# A nanobody against a DUF493 domain-containing protein

A methionine on one strand of the target, a DUF493 domain-containing protein from unclassified Desulfuromonas, offered its flexible, nonpolar side chain to both CDR1 and CDR3 of the starting nanobody.

Target sequence: MMSKGDELLDFPCDYMFKAVGPAAIDEQFQQRVIAAVRRVVDVPVDGVKLRESSGKAYLAVTVLVRLVNRDQLERIYAELRGLEGLKFLL

Starting nanobody: QVQLQESGGGLVQAGGSLRLSCAASGYTSGIINTGWYRQAPGKEREFVAAINFIGLTMYADSVKGRFTISRDNAKNTVYLQMNSLKPEDTAVYYCAAELLSRPGIEYWGQGTQVTVSS

Modelled complex:
């Protein structure tokens, strides 16, 4: 539920998306996350951070971007929710 | 610069409920997400639930429908309401927070024990 949180965002702003999915050796999940965000906004190379879980079952992909309006925020979440392999999205 | 303190753990019978609290102090204005994790003896720490700055929530499949994460911004506190508890929920529960200024760095609490007896 995205109720009160929307009131705290003053655009333009920096925002951090975190998507968790399979830690495959072929890097397909992280590429899908980056591509999904790039359909809406620029994603600089230094704006992506990766962290593997203990045991390497999962990969957390953190994408830091600049958002200029709420439409971009909503479109990015919509793109990310549809990703194959998505386990969690924050 | 941010400190987290869990509370609310204890011993409860199967089918019972507990509410855990994660109180944040220090530099709390930069917290972008807060999550709950748990670790049973001899097992790896596992994700339970998280809530982000704008109120979006996520749950592990094993707890969906039984656990609810929520936040009270006035108290800088995140809660985990745990209903229909099972012996397999027995673990030390930790909260963790991530700050926008330090992506990828997690600040952890000390943990609170939850024991569910059959």
């Amino acid at each position: 539920m995205m109720s009160k949180g929307d009131e705290l965002l003053d655009f333009p702003c920096d925002y951090m998306f975190k998507a968790v999915g399979p830690a495959a050796i072929d890097e397909q999940f992280q590429q899908r996350v980056i591509a999904a965000v790039r359909r809406v906004v620029d994603v600089p190379v230094d704006g992506v951070k990766l962290r593997e879980s203990s045991g390497k079952a999962y990969l957390a992909v953190t994408v830091l971007v600049r958002l200029v309006n709420r439409d971009q925020l909503e479109r990015i979440y919509a793109e990310l929710r549809g990703l194959e392999g998505l386990k969690f999205l924050l | 610069q941010v400190q987290l303190q869990e509370s609310g753990g204890g011993l409860v019978q199967a089918g019972g409920s507990l509410r855990l609290s994660c109180a944040a102090s220090g530099y709390t204005s930069g917290i972008i997400n807060t999550g709950w994790y748990r670790q049973a003896p001899g097992k790896e720490r596992e994700f339970v639930a998280a809530i982000n700055f704008i109120g979006l929530t996520m749950y592990a499949d094993s707890v969906k429908g039984r656990f609810t994460i929520s936040r009270d911004n006035a108290k800088n506190t995140v809660y985990l309401q745990m209903n229909s508890l099972k012996p397999e929920d027995t673990a030390v529960y930790y909260c963790a927070a991530e700050l926008l200024s330090r992506p990828g760095i997690e600040y952890w609490g000390q943990g609170t024990q939850v024991t569910v007896s059959s």

That methionine, M16, lay against binder I32 and E98 (numbering is sequential along each chain, not by an antibody scheme). CDR2 met the target's helical L8, L9 and Y77 and its last strand, F88 to L90. All structures and binding outcomes here were computed, and none was tested by experiment.

## CDR2 beside Y77 and the last strand

The L56Q+G104Y mutant was predicted to engage the target far less strongly than the baseline, the best design so far. In CDR2, L56 had rested on target Y77, while G104 in CDR3 only grazed target R51. The mutant could not be placed reliably, so the cause may have been lost nonpolar contact, a less flexible CDR3, or both.

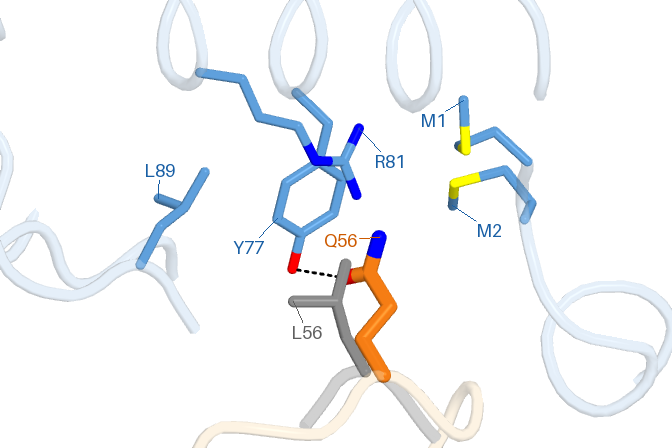
L56Q near target Y77, R81 and L89, with the old side chain gray, the new one orange and target residues blue. Here and below, any dashes link polar atoms that lie close in one sampled model; some don't hold up in repeat predictions, and the text doesn't count them.

The N52W+G55I swaps in CDR2 sharply reduced predicted affinity. Binder N52 had hydrogen-bonded to target Y77 and leaned on L90, whereas G55 had no lasting contact. No dependable pose emerged. Tryptophan may have been too bulky, or isoleucine may have strained the loop.

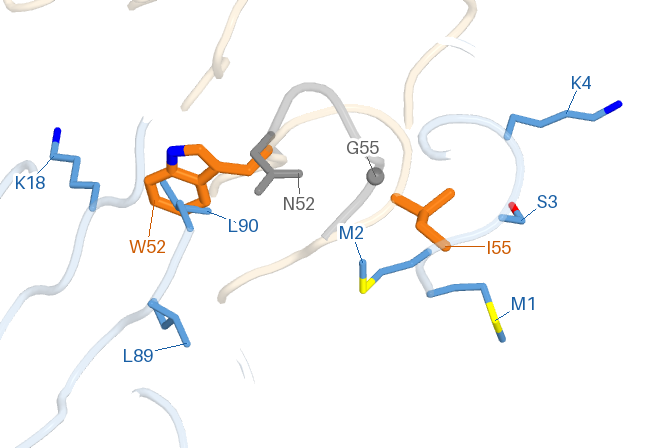
N52W+G55I laid onto the earlier pose, near target S3, K18, L89 and L90.

M58V+L100I was expected to leave the binder far better able to bind, and it became the baseline. In CDR2, V58 kept methionine's contacts with target F88 and L90 but let go of L89. In CDR3, I100 met target D14, Y15 and L64, just as leucine had. These contacts did not explain the gain, though the more restricted, beta-branched side chains may have steadied the interface.

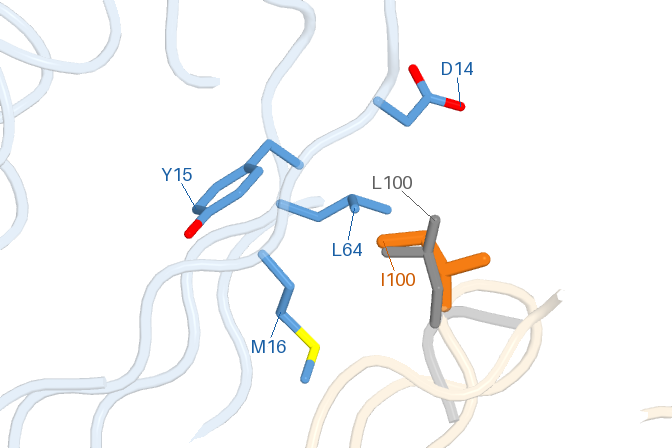
L100I beside target D14, Y15, M16 and L64.

## CDR3 over the strands around M16

P103R+E106W, both in CDR3, gave a binder modelled to bind more weakly than the baseline. Proline had only brushed the target, whereas R103 lay against target M16 and hydrogen-bonded to its backbone. W106 traded a salt bridge with target R51 for contact with L90. The binder also shifted, and its N52 lost the hydrogen bond to target Y77. The lost polar interactions may have outweighed the new contacts.

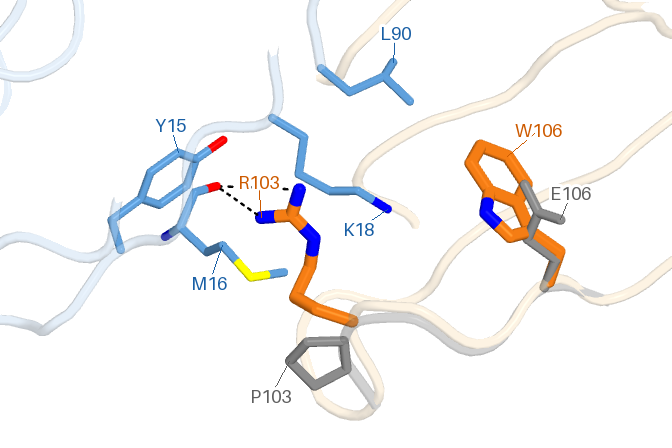
P103R+E106W near target M16, K18 and L90, with the old binder laid onto the new pose.

Incorporating P103F boosted predicted affinity, and the swap was carried forward. Where proline had skimmed target M16, K49 and L64, the phenyl ring settled against them and also reached G47, V48 and T62. A broad nonpolar ring probably covered a patch that proline was too small to fill. Elsewhere, binder I32 gained contact with target Y15, and framework D61 formed a salt bridge with target K87.

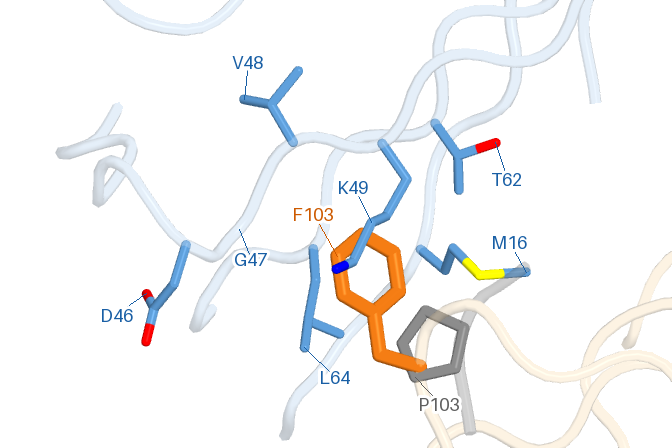
P103F among target M16, G47, V48, K49, T62 and L64.

## CDR2 between the N-terminal region and F88

The F53Y+V58Y mutant engaged the target far less strongly than the baseline in the prediction. Binder F53 had touched target L8 and L9, while Y53 touched L9 and Y15. Y58 gave up valine's contacts with target F88 and L90 to lie against L89 and hydrogen-bond to its backbone. Binder I54 also lost hold of target S3, G5 and D6, suggesting that the larger side chains disturbed the seating of CDR2.

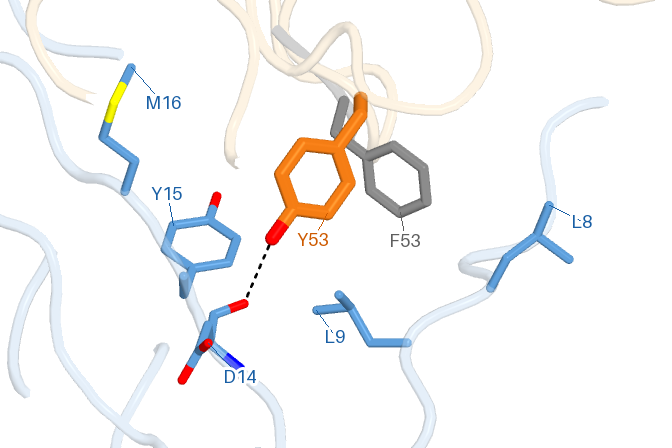
F53Y beside target L8, L9 and Y15.

The N52D+I54L swaps greatly reduced computed affinity. In the baseline, N52 hydrogen-bonded to target Y15 and Y77, and I54 made a backbone hydrogen bond with target S3 while nestling against G5, D6, L9 and Y77. The mutant had no trustworthy pose. Aspartate adds a charge and lacks asparagine's hydrogen-bond donor, which may have suited this enclosed spot poorly.

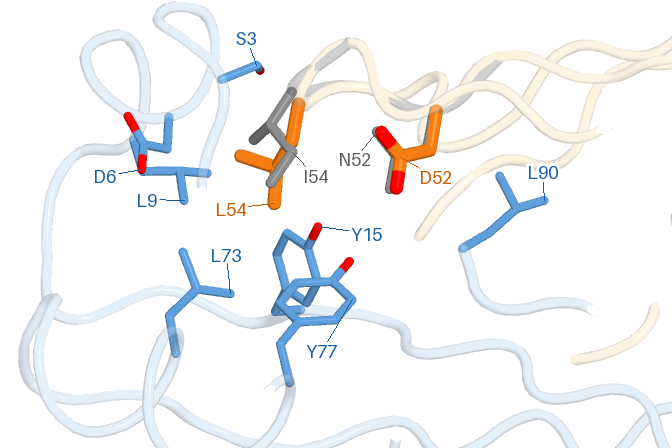
N52D+I54L laid onto the earlier pose, near target S3, L9, Y15 and Y77.

Y59M was expected to leave the binder less able to bind. This CDR2 tyrosine had only grazed target F88, and methionine made no consistent contact, although binder I54 gained one with target Y15. The contacts explained little; the ring may have supported the nanobody's own structure.

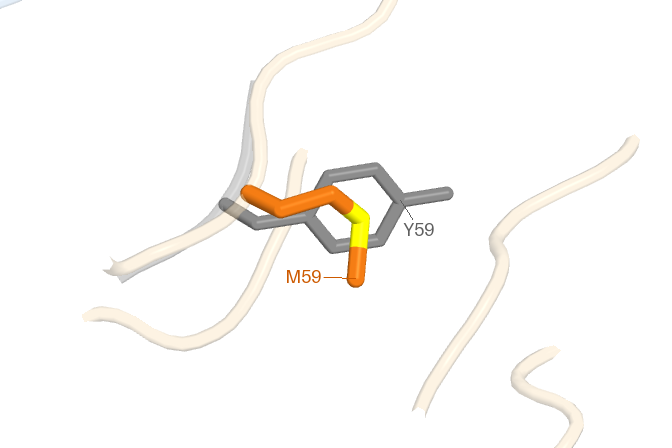
Y59M, with no target residue close enough to be drawn.

With I54L+E98R, the binder was predicted to bind far more weakly than the baseline. I54 had held the target's N-terminal region, and E98 in CDR3 had rested on target M16 and formed a salt bridge with K18. No convincing placement was found. Putting arginine beside that lysine plausibly turned attraction into repulsion, though the swap was not tested alone.

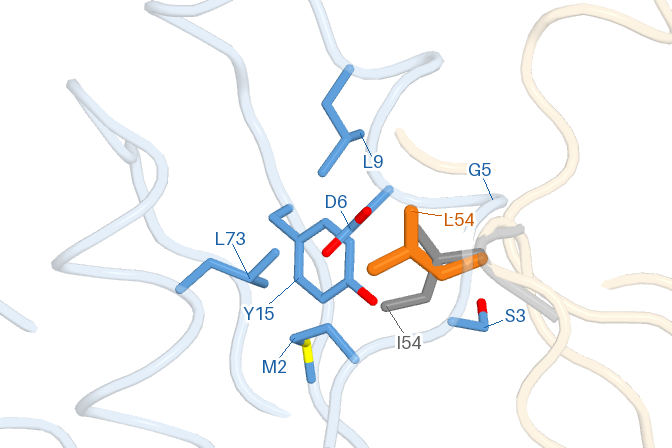
I54L laid onto the earlier pose, near target S3, G5, D6 and L9.

Incorporating N52I+I54Y cut modelled affinity steeply. The isoleucine side chain could not reproduce N52's hydrogen bonds to target Y15 and Y77, and tyrosine may have crowded the space I54 had occupied beside target G5, D6 and L9. The pose was too uncertain to confirm either idea.

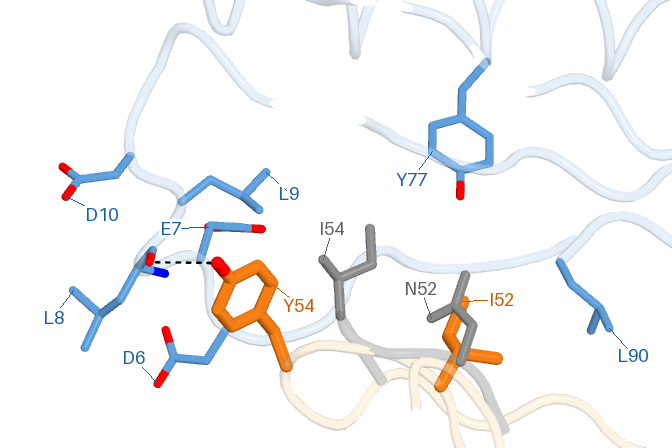
N52I+I54Y near target D6, L9, Y77 and L90.

## The three loops around Y15, M16 and K18

The I32L+F103G mutant was computed to engage the target far less strongly than the baseline. In CDR1, L32 kept contact with target M16 but lost Y15. G103 merely skimmed target M16 and T62, leaving the ring's patch largely uncovered. Binder I100 lost target Y15 and M16, and E106 lost its salt bridge to target R51, suggesting a wider loosening of CDR3.

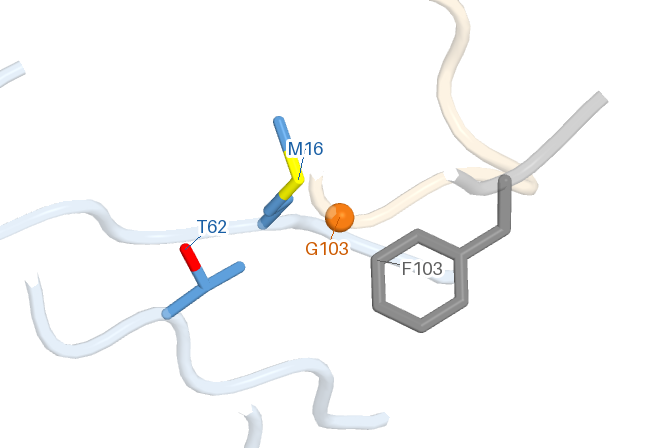
F103G near target M16 and T62, with the old binder laid onto the new pose.

The N33G+Y59R swaps markedly reduced predicted affinity. N33 in CDR1 had lightly touched target M16, K18 and L90, as Y59 had F88. Such faint contacts did not account for so large a drop, and the mutant gave no reliable pose to inspect.

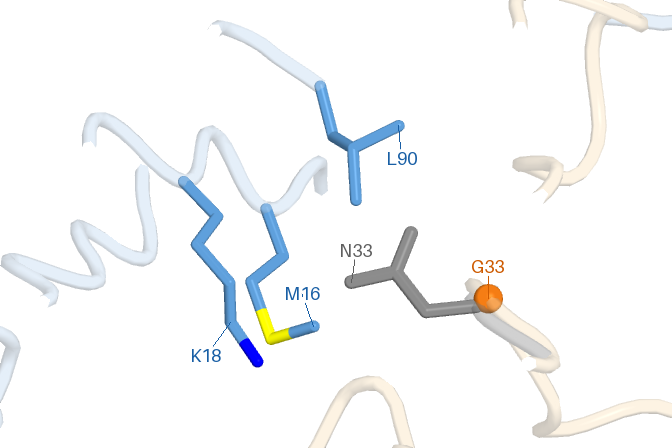
N33G laid onto the earlier pose, near target M16, K18 and L90.

I100Q was expected to leave the binder far less able to bind. Isoleucine had sat against target D14, Y15, M16 and L64, but glutamine only brushed these and their neighbours. The binder shifted, and its I54 came away from target S3, G5 and D6. A polar amide was probably a poor match for this largely nonpolar patch.

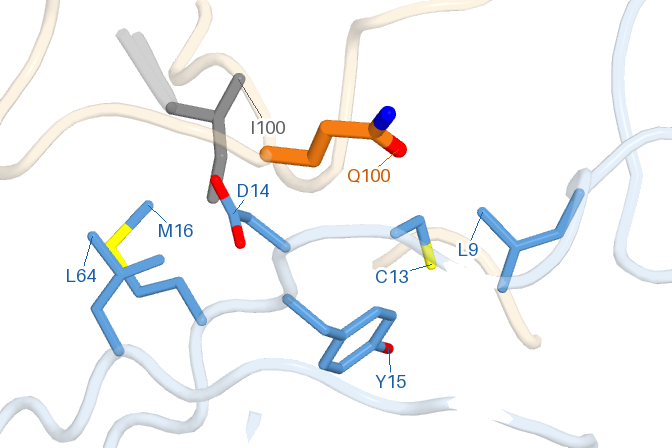
I100Q beside target D14, Y15, M16 and L64.

N52I+F103Y gave a binder modelled to bind far more weakly than the baseline. It again removed the amide that had bonded to target Y15 and Y77, and it added a hydroxyl to the ring that had covered target M16 and L64. Without a credible pose or a separate test, tolerance for Y103 remained unknown.

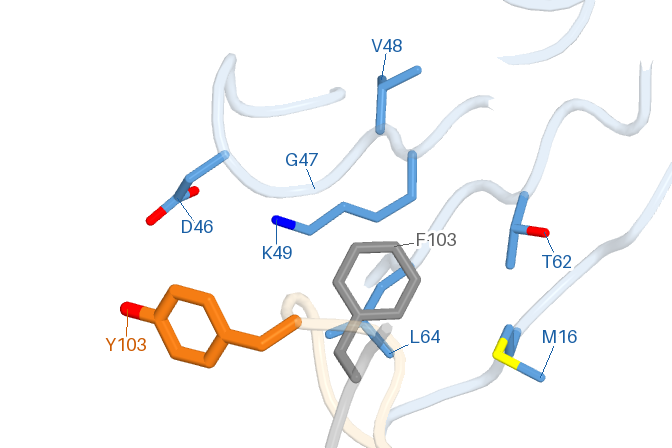
F103Y laid onto the earlier pose, near target M16, K49, T62 and L64.

Incorporating E98Y+F103S reduced expected affinity by a wide margin. Y98 still lay on target M16 but lacked the salt bridge to K18, and S103 kept none of the ring's contacts. The binder moved, bringing its F53 to target L73 and its L56 to target L89, while I54 left target S3, G5 and D6. CDR3 had probably lost both a charged and a nonpolar anchor.

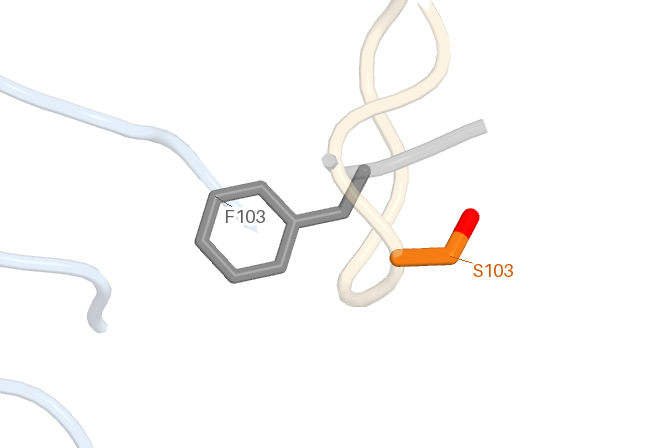
F103S, with the old binder laid onto the new pose and no target residue close enough to be drawn.

The I32S+N33H mutant was predicted to engage the target more strongly than the baseline, and it took over that role. In CDR1, the smaller S32 kept target M16 but released Y15, which binder I54 picked up. H33 pressed against target M16, K18 and L90, where asparagine had hardly reached. The imidazole ring may have filled that gap, although the two swaps were not separated.

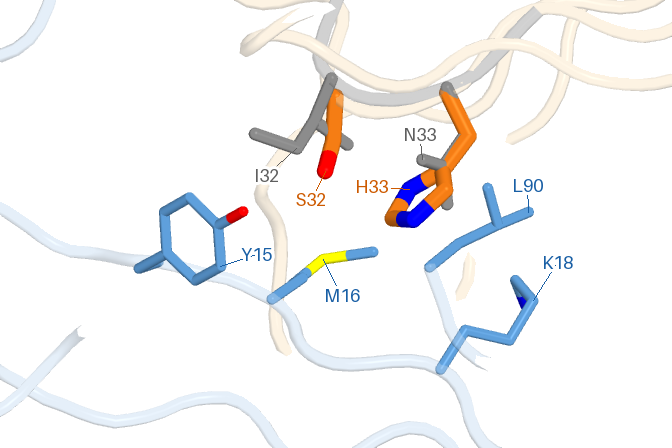
I32S+N33H beside target Y15, M16, K18 and L90.

The I54L+R102S swaps were about neutral for predicted affinity and were not kept. L54 preserved most of isoleucine's contacts and added target L73, but lost a backbone hydrogen bond with G5. In CDR3, S102 gave up arginine's salt bridge to target D46. Unless the effects cancelled, that bridge mattered little, and the earlier losses involving I54L probably owed more to N52D and E98R.

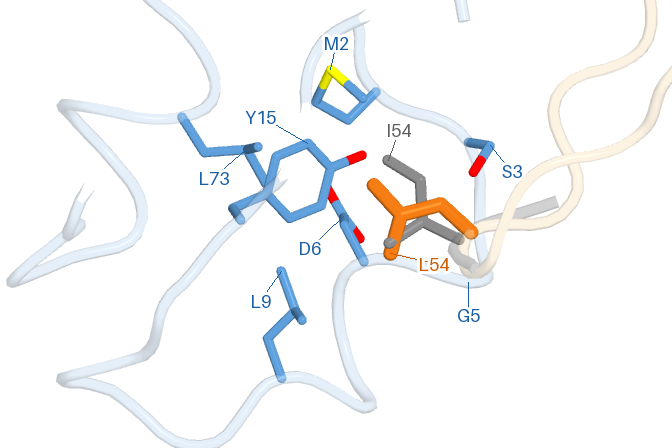
I54L beside target S3, G5, D6, L9, Y15 and L73.

## The interface as a whole

The best design carried I32S+N33H+M58V+L100I+P103F. Its interface was modelled with confidence, and it was predicted to bind far better than the starting nanobody.

Final sequence: QVQLQESGGGLVQAGGSLRLSCAASGYTSGISHTGWYRQAPGKEREFVAAINFIGLTVYADSVKGRFTISRDNAKNTVYLQMNSLKPEDTAVYYCAAELISRFGIEYWGQGTQVTVSS

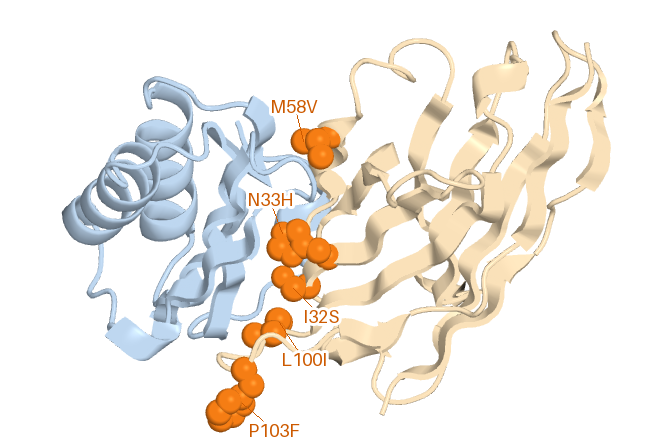
The final complex, with the target pale blue, the binder pale orange and side chains that differ from the start as orange spheres.

Around target M16, the predictions favored nonpolar cover from binder I100 and F103, with S32 and H33 together in CDR1. P103F was the only gain traced to a single swap, although F103 was not among the final model's clear contacts and I100 there kept only target D14.

In CDR2, they favored N52 bonding to target Y15 and Y77, F53 against target L8 and L9, an aliphatic residue at 54 beside the N-terminal helix, L56 on target Y77 and a compact V58 on target F88 and L90. Acidic binder residues D61, E98 and E106 complemented target K87, K18 and R51.

The predictions disfavored glutamine at binder position 100 and methionine at 59. On the weaker evidence of paired swaps, they also argued against replacing N52, putting tyrosines at 53, 54 or 58, shrinking F103, or removing the negative charge at 98 or 106.